Binding a VapC toxin with a nanobody

The site on this bacterial type II toxin-antitoxin system VapC family toxin posed a problem of mixed chemistry. Its mostly helical surface set aliphatic and aromatic side chains among glutamates, lysines and an arginine, so a binder had to cover nonpolar groups without burying charges unpaired. All structures and changes in binding described here were computed, and none was checked by experiment.

Target sequence: MKTKRLLDSYAVLAYLNGEPAAEAVEQAMKDAEDSGSSLLMSEINIGEVYYILSRKRGPEKADYFFDTILKGLPIEGLPVDFSLILQASRLKAKYPLSYADCFAAAQAIRSEASILTGDPEFKAVEELVTIEWLA

Starting nanobody sequence: EVQLVESGGGLVQPGGSLTLSCAASGFIFIFRIMAWYRQAPGKKRELVAAINPGGSTEYMDSVKGRFTISRDNAKNSVYLQMNSLRAEDTAVYYCARIFGIDGDKPSWGQGTLVTVSS

Folding the sequences together gives this model.
Amino acid sequence: MKTKRLLDSYAVLAYLNGEPAAEAVEQAMKDAEDSGSSLLMSEINIGEVYYILSRKRGPEKADYFFDTILKGLPIEGLPVDFSLILQASRLKAKYPLSYADCFAAAQAIRSEASILTGDPEFKAVEELVTIEWLA
Amino acid sequence: EVQLVESGGGLVQPGGSLTLSCAASGFIFIFRIMAWYRQAPGKKRELVAAINPGGSTEYMDSVKGRFTISRDNAKNSVYLQMNSLRAEDTAVYYCARIFGIDGDKPSWGQGTLVTVSS
Repeated sequence: MKTKRLLDSYAVLAYLNGEPAAEAVEQAMKDAEDSGSSLLMSEINIGEVYYILSRKRGPEKADYFFDTILKGLPIEGLPVDFSLILQASRLKAKYPLSYADCFAAAQAIRSEASILTGDPEFKAVEELVTIEWLA
Repeated sequence: EVQLVESGGGLVQPGGSLTLSCAASGFIFIFRIMAWYRQAPGKKRELVAAINPGGSTEYMDSVKGRFTISRDNAKNSVYLQMNSLRAEDTAVYYCARIFGIDGDKPSWGQGTLVTVSS
């Protein structure tokens, strides 16, 4: 069974903005596509990307890129149920992560996935989940 | 190295049609928004049409209903079908790979000239 990989908002924003990590994210998407699978992403972090794009670019442009890029890319959004909220909240209580990052960590643990990110906050949970560092 | 090679430009009478083609290489084509821009003499380069990885399209108002952008992911190619051409469509047309909404540093082709003249 192939190891599942989960993107956080850092990874998707790096790709969208053409940051240095964009090539690594692009390769991860190609690897997933070639294997007939998708990269994972929590719907909380998808919403985070949306509001960041909307604040910086306006809602019309954010709607276009959100709808087209995320629907056209091999990224599967993972829904949030109350048990995940509790799991993310327990992580928030124990570790120095933002609440949104706690959802990414909780989703990755539940899915038995590694986290593909360059956000240094995830160092705090390396004992719980494998981190694939983008830079 | 990113390469975008446009072709299909030429001289055409008003009301005529042309198909522009763009061959892309040096990047993973299927995951990028591709676009056609144009630049008339003395004017700024402007977005004409865009197509996302999933095939959804956007057009500038003045070309809606007349131009159609399409892509062939198997051939790493982008096309612009231009119908009902007008004199104001005269420009150099550029194929572009774009990042995000900001469009920071699009990759450009060399351009292909379209002249609409009676």

Residues are numbered sequentially along each chain, not by an antibody scheme. Each variant was made by mutating the running best, initially the starting nanobody, and was compared with it.

1. I28->M + D102->S was predicted to impair binding. In CDR1, I28 had rested against target E26 and K30, while D102 in CDR3 grazed target R57. The variant could not be placed reliably. Losing either the branched side chain or the negative charge may have mattered.

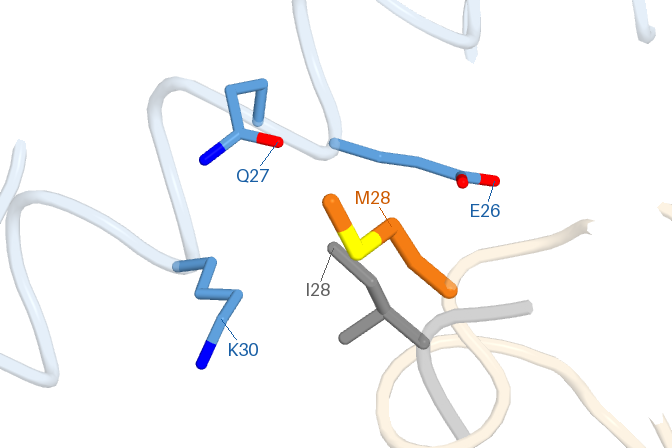
I28->M near target E26, Q27 and K30, with the old side chain gray, the new one orange and target residues blue. Only one of the repeated predictions is pictured each time, with dashes for its possible hydrogen bonds; a bond that most other predictions lack is treated as absent in the text.

2. G54->F, in CDR2, was predicted to destabilize the complex. The glycine had made only glancing contact with target G72, and no dependable binding geometry emerged for the variant. A phenyl ring may have been too bulky so near the target backbone.

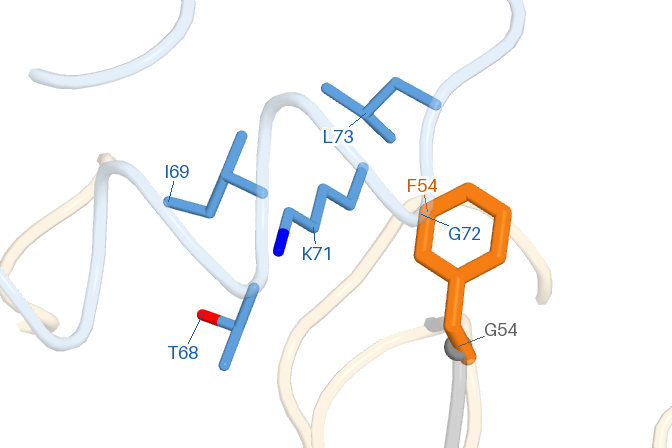
G54->F laid onto the earlier pose, beside target T68, I69, K71, G72 and L73.

3. F31->D + P53->A was predicted to impair binding. F31 in CDR1 had nestled among target M29, K30, L73 and P74, and P53 in CDR2 had covered target G72 and L73. The new arrangement was uncertain. Burying a carboxylate among nonpolar groups is generally costly, although the smaller alanine could also have contributed.

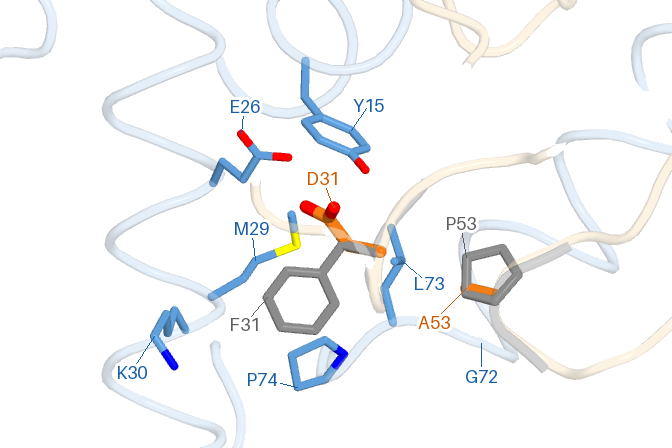
F31->D + P53->A laid onto the earlier pose, near target M29, K30, G72, L73 and P74.

4. F99->Y, in CDR3, was predicted to destabilize the complex. The phenylalanine had lain against target G18, whereas the tyrosine variant gave no trustworthy model. The added hydroxyl perhaps lacked room or a hydrogen-bonding partner.

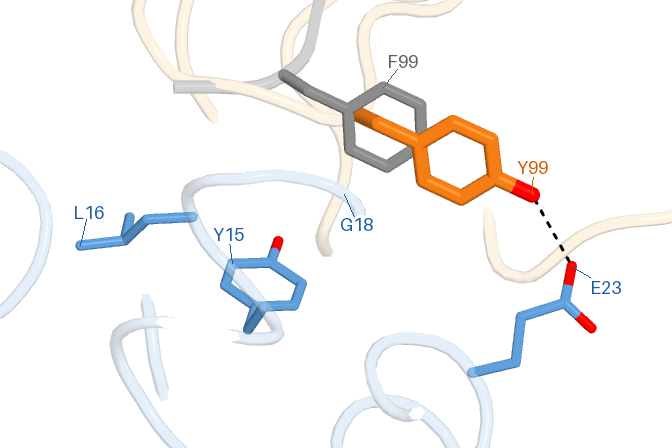
F99->Y beside target Y15, L16, G18 and E23.

5. G54->S + D102->W left predicted binding about the same. S54 met target K71, and W102 spread over target L53, R57 and K61. Binder N52 gained a hydrogen bond to target Y64, but packing against target Y15, F65 and T68 was lost. Gains and losses may have cancelled, and neither mutation was kept.

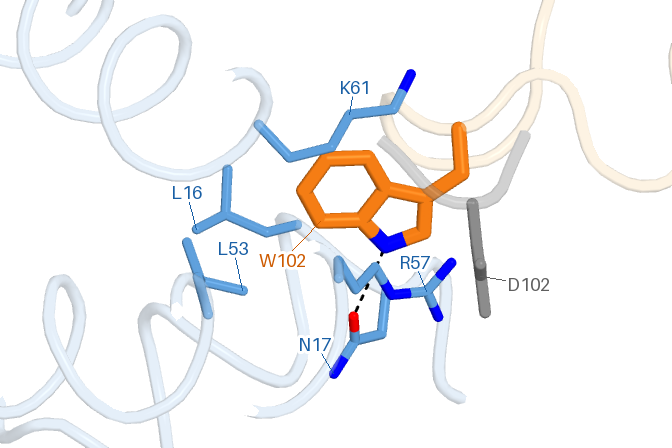
D102->W near target L53, R57 and K61.

6. N52->Q + F99->K made no appreciable difference to predicted stability. The longer CDR2 amide hydrogen-bonded to target Y64 instead of T68, and K99 still leaned on target G18. As the binder shifted, its I101 gained contacts with target L16 and Y64, while its I33 left target F65 and I69. After this apparently even trade, the starting design remained the running best.

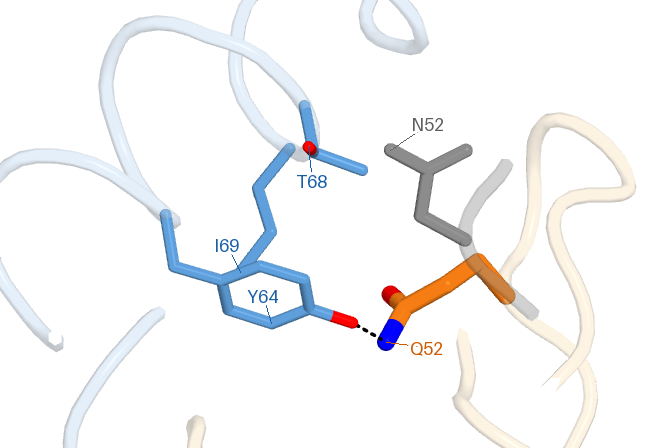
N52->Q beside target Y64, T68 and I69.

7. F99->P was predicted to improve binding and gave a new running best. Proline scarcely reached target G18, but the binder shifted. Its I101 now packed against target L16 and shared a backbone hydrogen bond with it, and its N52 met target I69, although some packing on target Y15, F65 and T68 disappeared. Proline restricts the backbone, so the benefit plausibly came from the shape of CDR3.

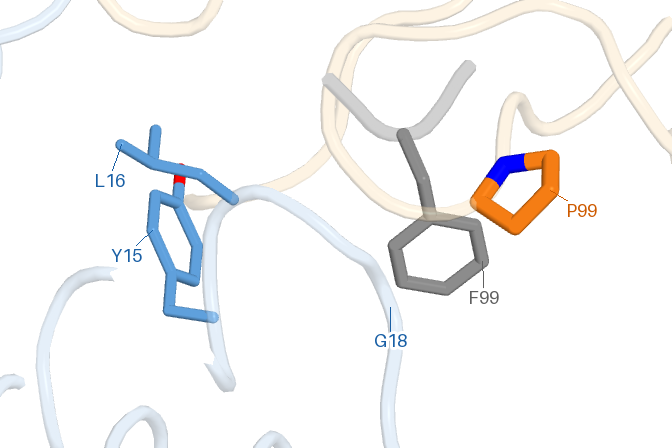
F99->P near target Y15, L16 and G18.

8. P53->I was predicted to stabilize the complex and was carried forward. In the running best, P53 had packed only against target L73, whereas isoleucine also reached target I69 and G72. Binder I33 lost its contact with I69, but the larger, branched hydrocarbon seemed to fill this nonpolar patch better.

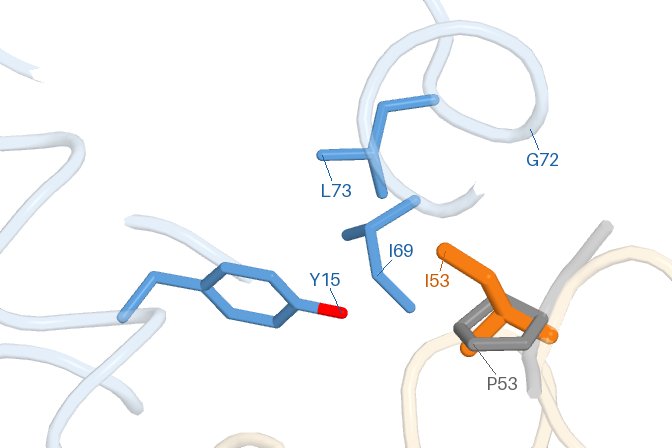
P53->I among target Y15, I69, G72 and L73.

9. R32->L, in CDR1, was predicted to impair binding severely. Arginine had lain along target E26 and formed a salt bridge with it. Leucine could offer no such charge pairing, a likely reason why the variant had no convincing bound orientation.

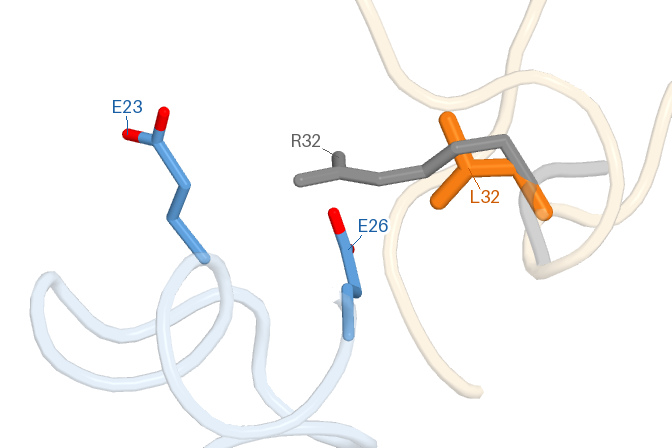
R32->L beside target E23 and E26.

10. G100->S was predicted to destabilize the complex greatly. This CDR3 glycine had brushed target Y15, L16, N17 and G18, and the variant's placement was unresolved. Even a small side chain may have crowded the approach, or the loop may have needed backbone angles that suit glycine.

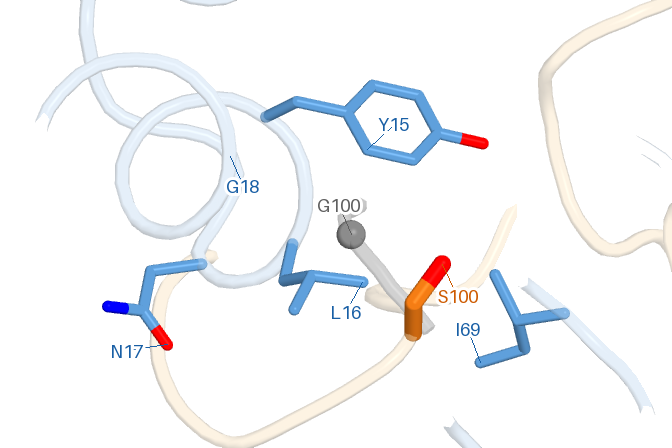
G100->S near target Y15, L16, N17 and G18.

11. I30->A, in CDR1, was predicted to impair binding sharply. Isoleucine had only skimmed target K30, and alanine made no consistent contact. These contacts did not explain so large an effect.

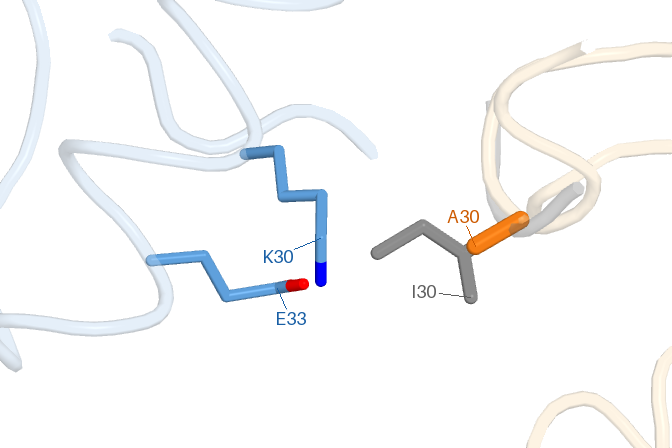
I30->A near target K30 and E33.

12. For F31->L, the prediction was a strongly destabilized complex. F31 had combined packing on target M29, K30, L73 and P74 with a hydrogen bond from its backbone to target Y15. Leucine yielded no reliable model, suggesting that nonpolar character was insufficient without the broad, flat ring.

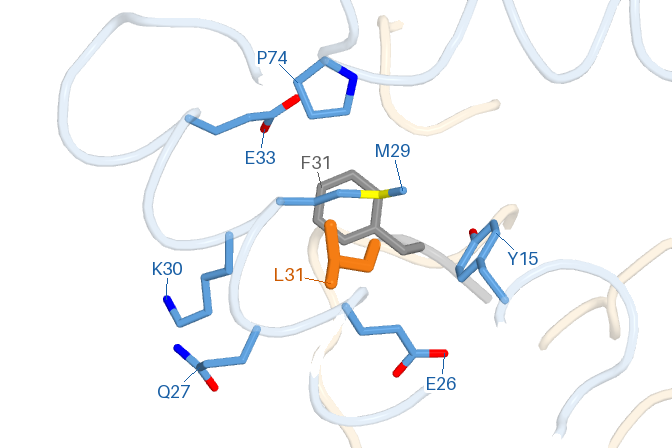
F31->L among target Y15, M29, K30 and P74.

13. N52->G was predicted to impair binding. In the running best, N52 had hydrogen-bonded to target Y64, which glycine hardly contacted. Binder F31 gained packing on target E26, apparently too little to offset the missing bond or a more flexible CDR2.

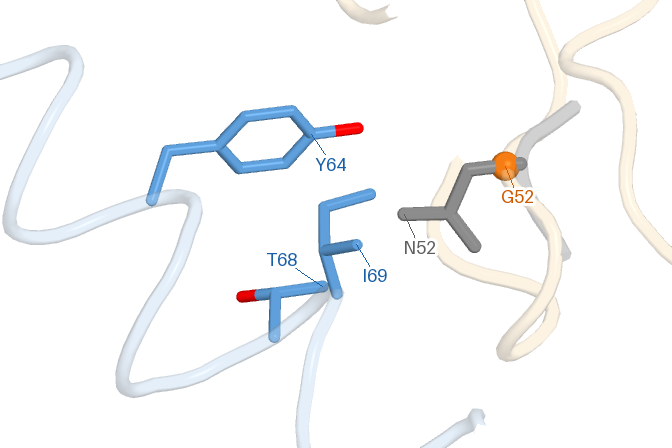
N52->G beside target Y64, T68 and I69.

14. I30->R + D102->Y was predicted to improve binding, and both mutations entered the running best. Where I30 had grazed target K30, arginine formed a salt bridge with target E33 and a hydrogen bond to the target G72 backbone. D102 had by then formed salt bridges with target R57 and K61. Tyrosine traded these for packing on target L16, L53, R57, K61 and Y64, plus hydrogen bonds to the target backbone at L16, K61 and F65. Its ring probably suited the hydrocarbon stems of the basic residues, but neither mutation could be credited alone.

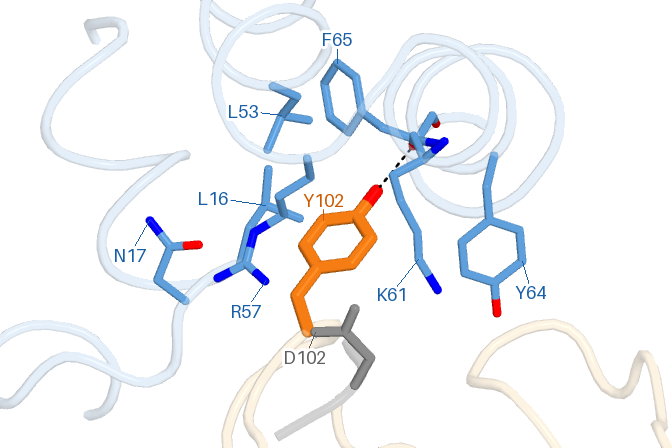
D102->Y among target L16, L53, R57, K61, Y64 and F65.

15. G103->M, in CDR3, left predicted binding essentially unchanged and was not kept. Glycine had lightly touched target L16, and methionine found no lasting partner. Elsewhere, contacts gained with target K61, T68 and I69 may have balanced those lost with target Y15 and L16.

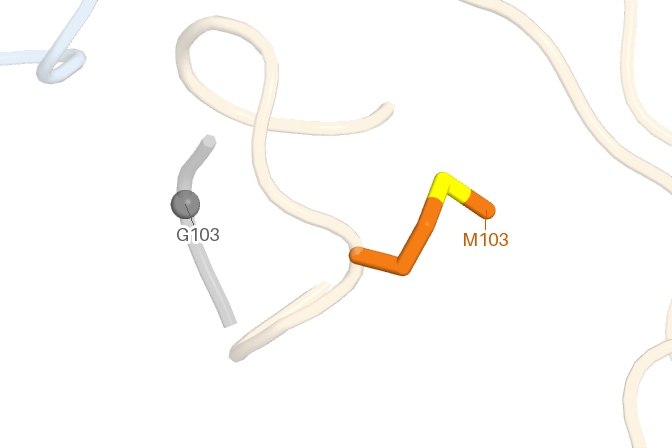
G103->M with the old binder laid onto the new pose and no target residue close enough to draw.

The overall best was variant 14, which carried I30->R + P53->I + F99->P + D102->Y and was predicted to bind far better than the starting nanobody.

Final sequence: EVQLVESGGGLVQPGGSLTLSCAASGFIFRFRIMAWYRQAPGKKRELVAAINIGGSTEYMDSVKGRFTISRDNAKNSVYLQMNSLRAEDTAVYYCARIPGIYGDKPSWGQGTLVTVSS

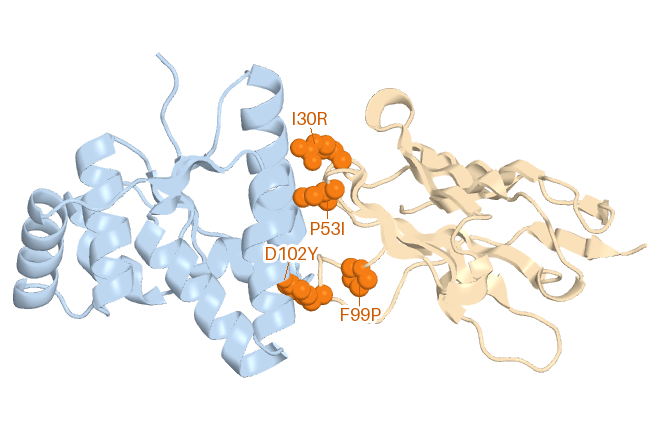
The final complex, with the target pale blue, the binder pale orange and side chains that differ from the start as orange spheres.

In CDR1, the predictions favored an aromatic F31 against target M29, L73 and P74, and a positive R32 opposite target E26. In CDR2, they favored a hydrogen-bonding amide at 52 and a branched nonpolar side chain at 53. In CDR3, they favored proline at 99 and glycine at 100, with I101 lying against target L16. Arginine at 30, facing target E33, and tyrosine at 102, beside target R57 and K61, were favored as a pair. The changes most to avoid were removing the ring at 31 or the charge at 32, trimming position 30 to alanine, and putting serine at 100. Phenylalanine at 54, tyrosine at 99 and glycine at 52 carried smaller but clear predicted penalties.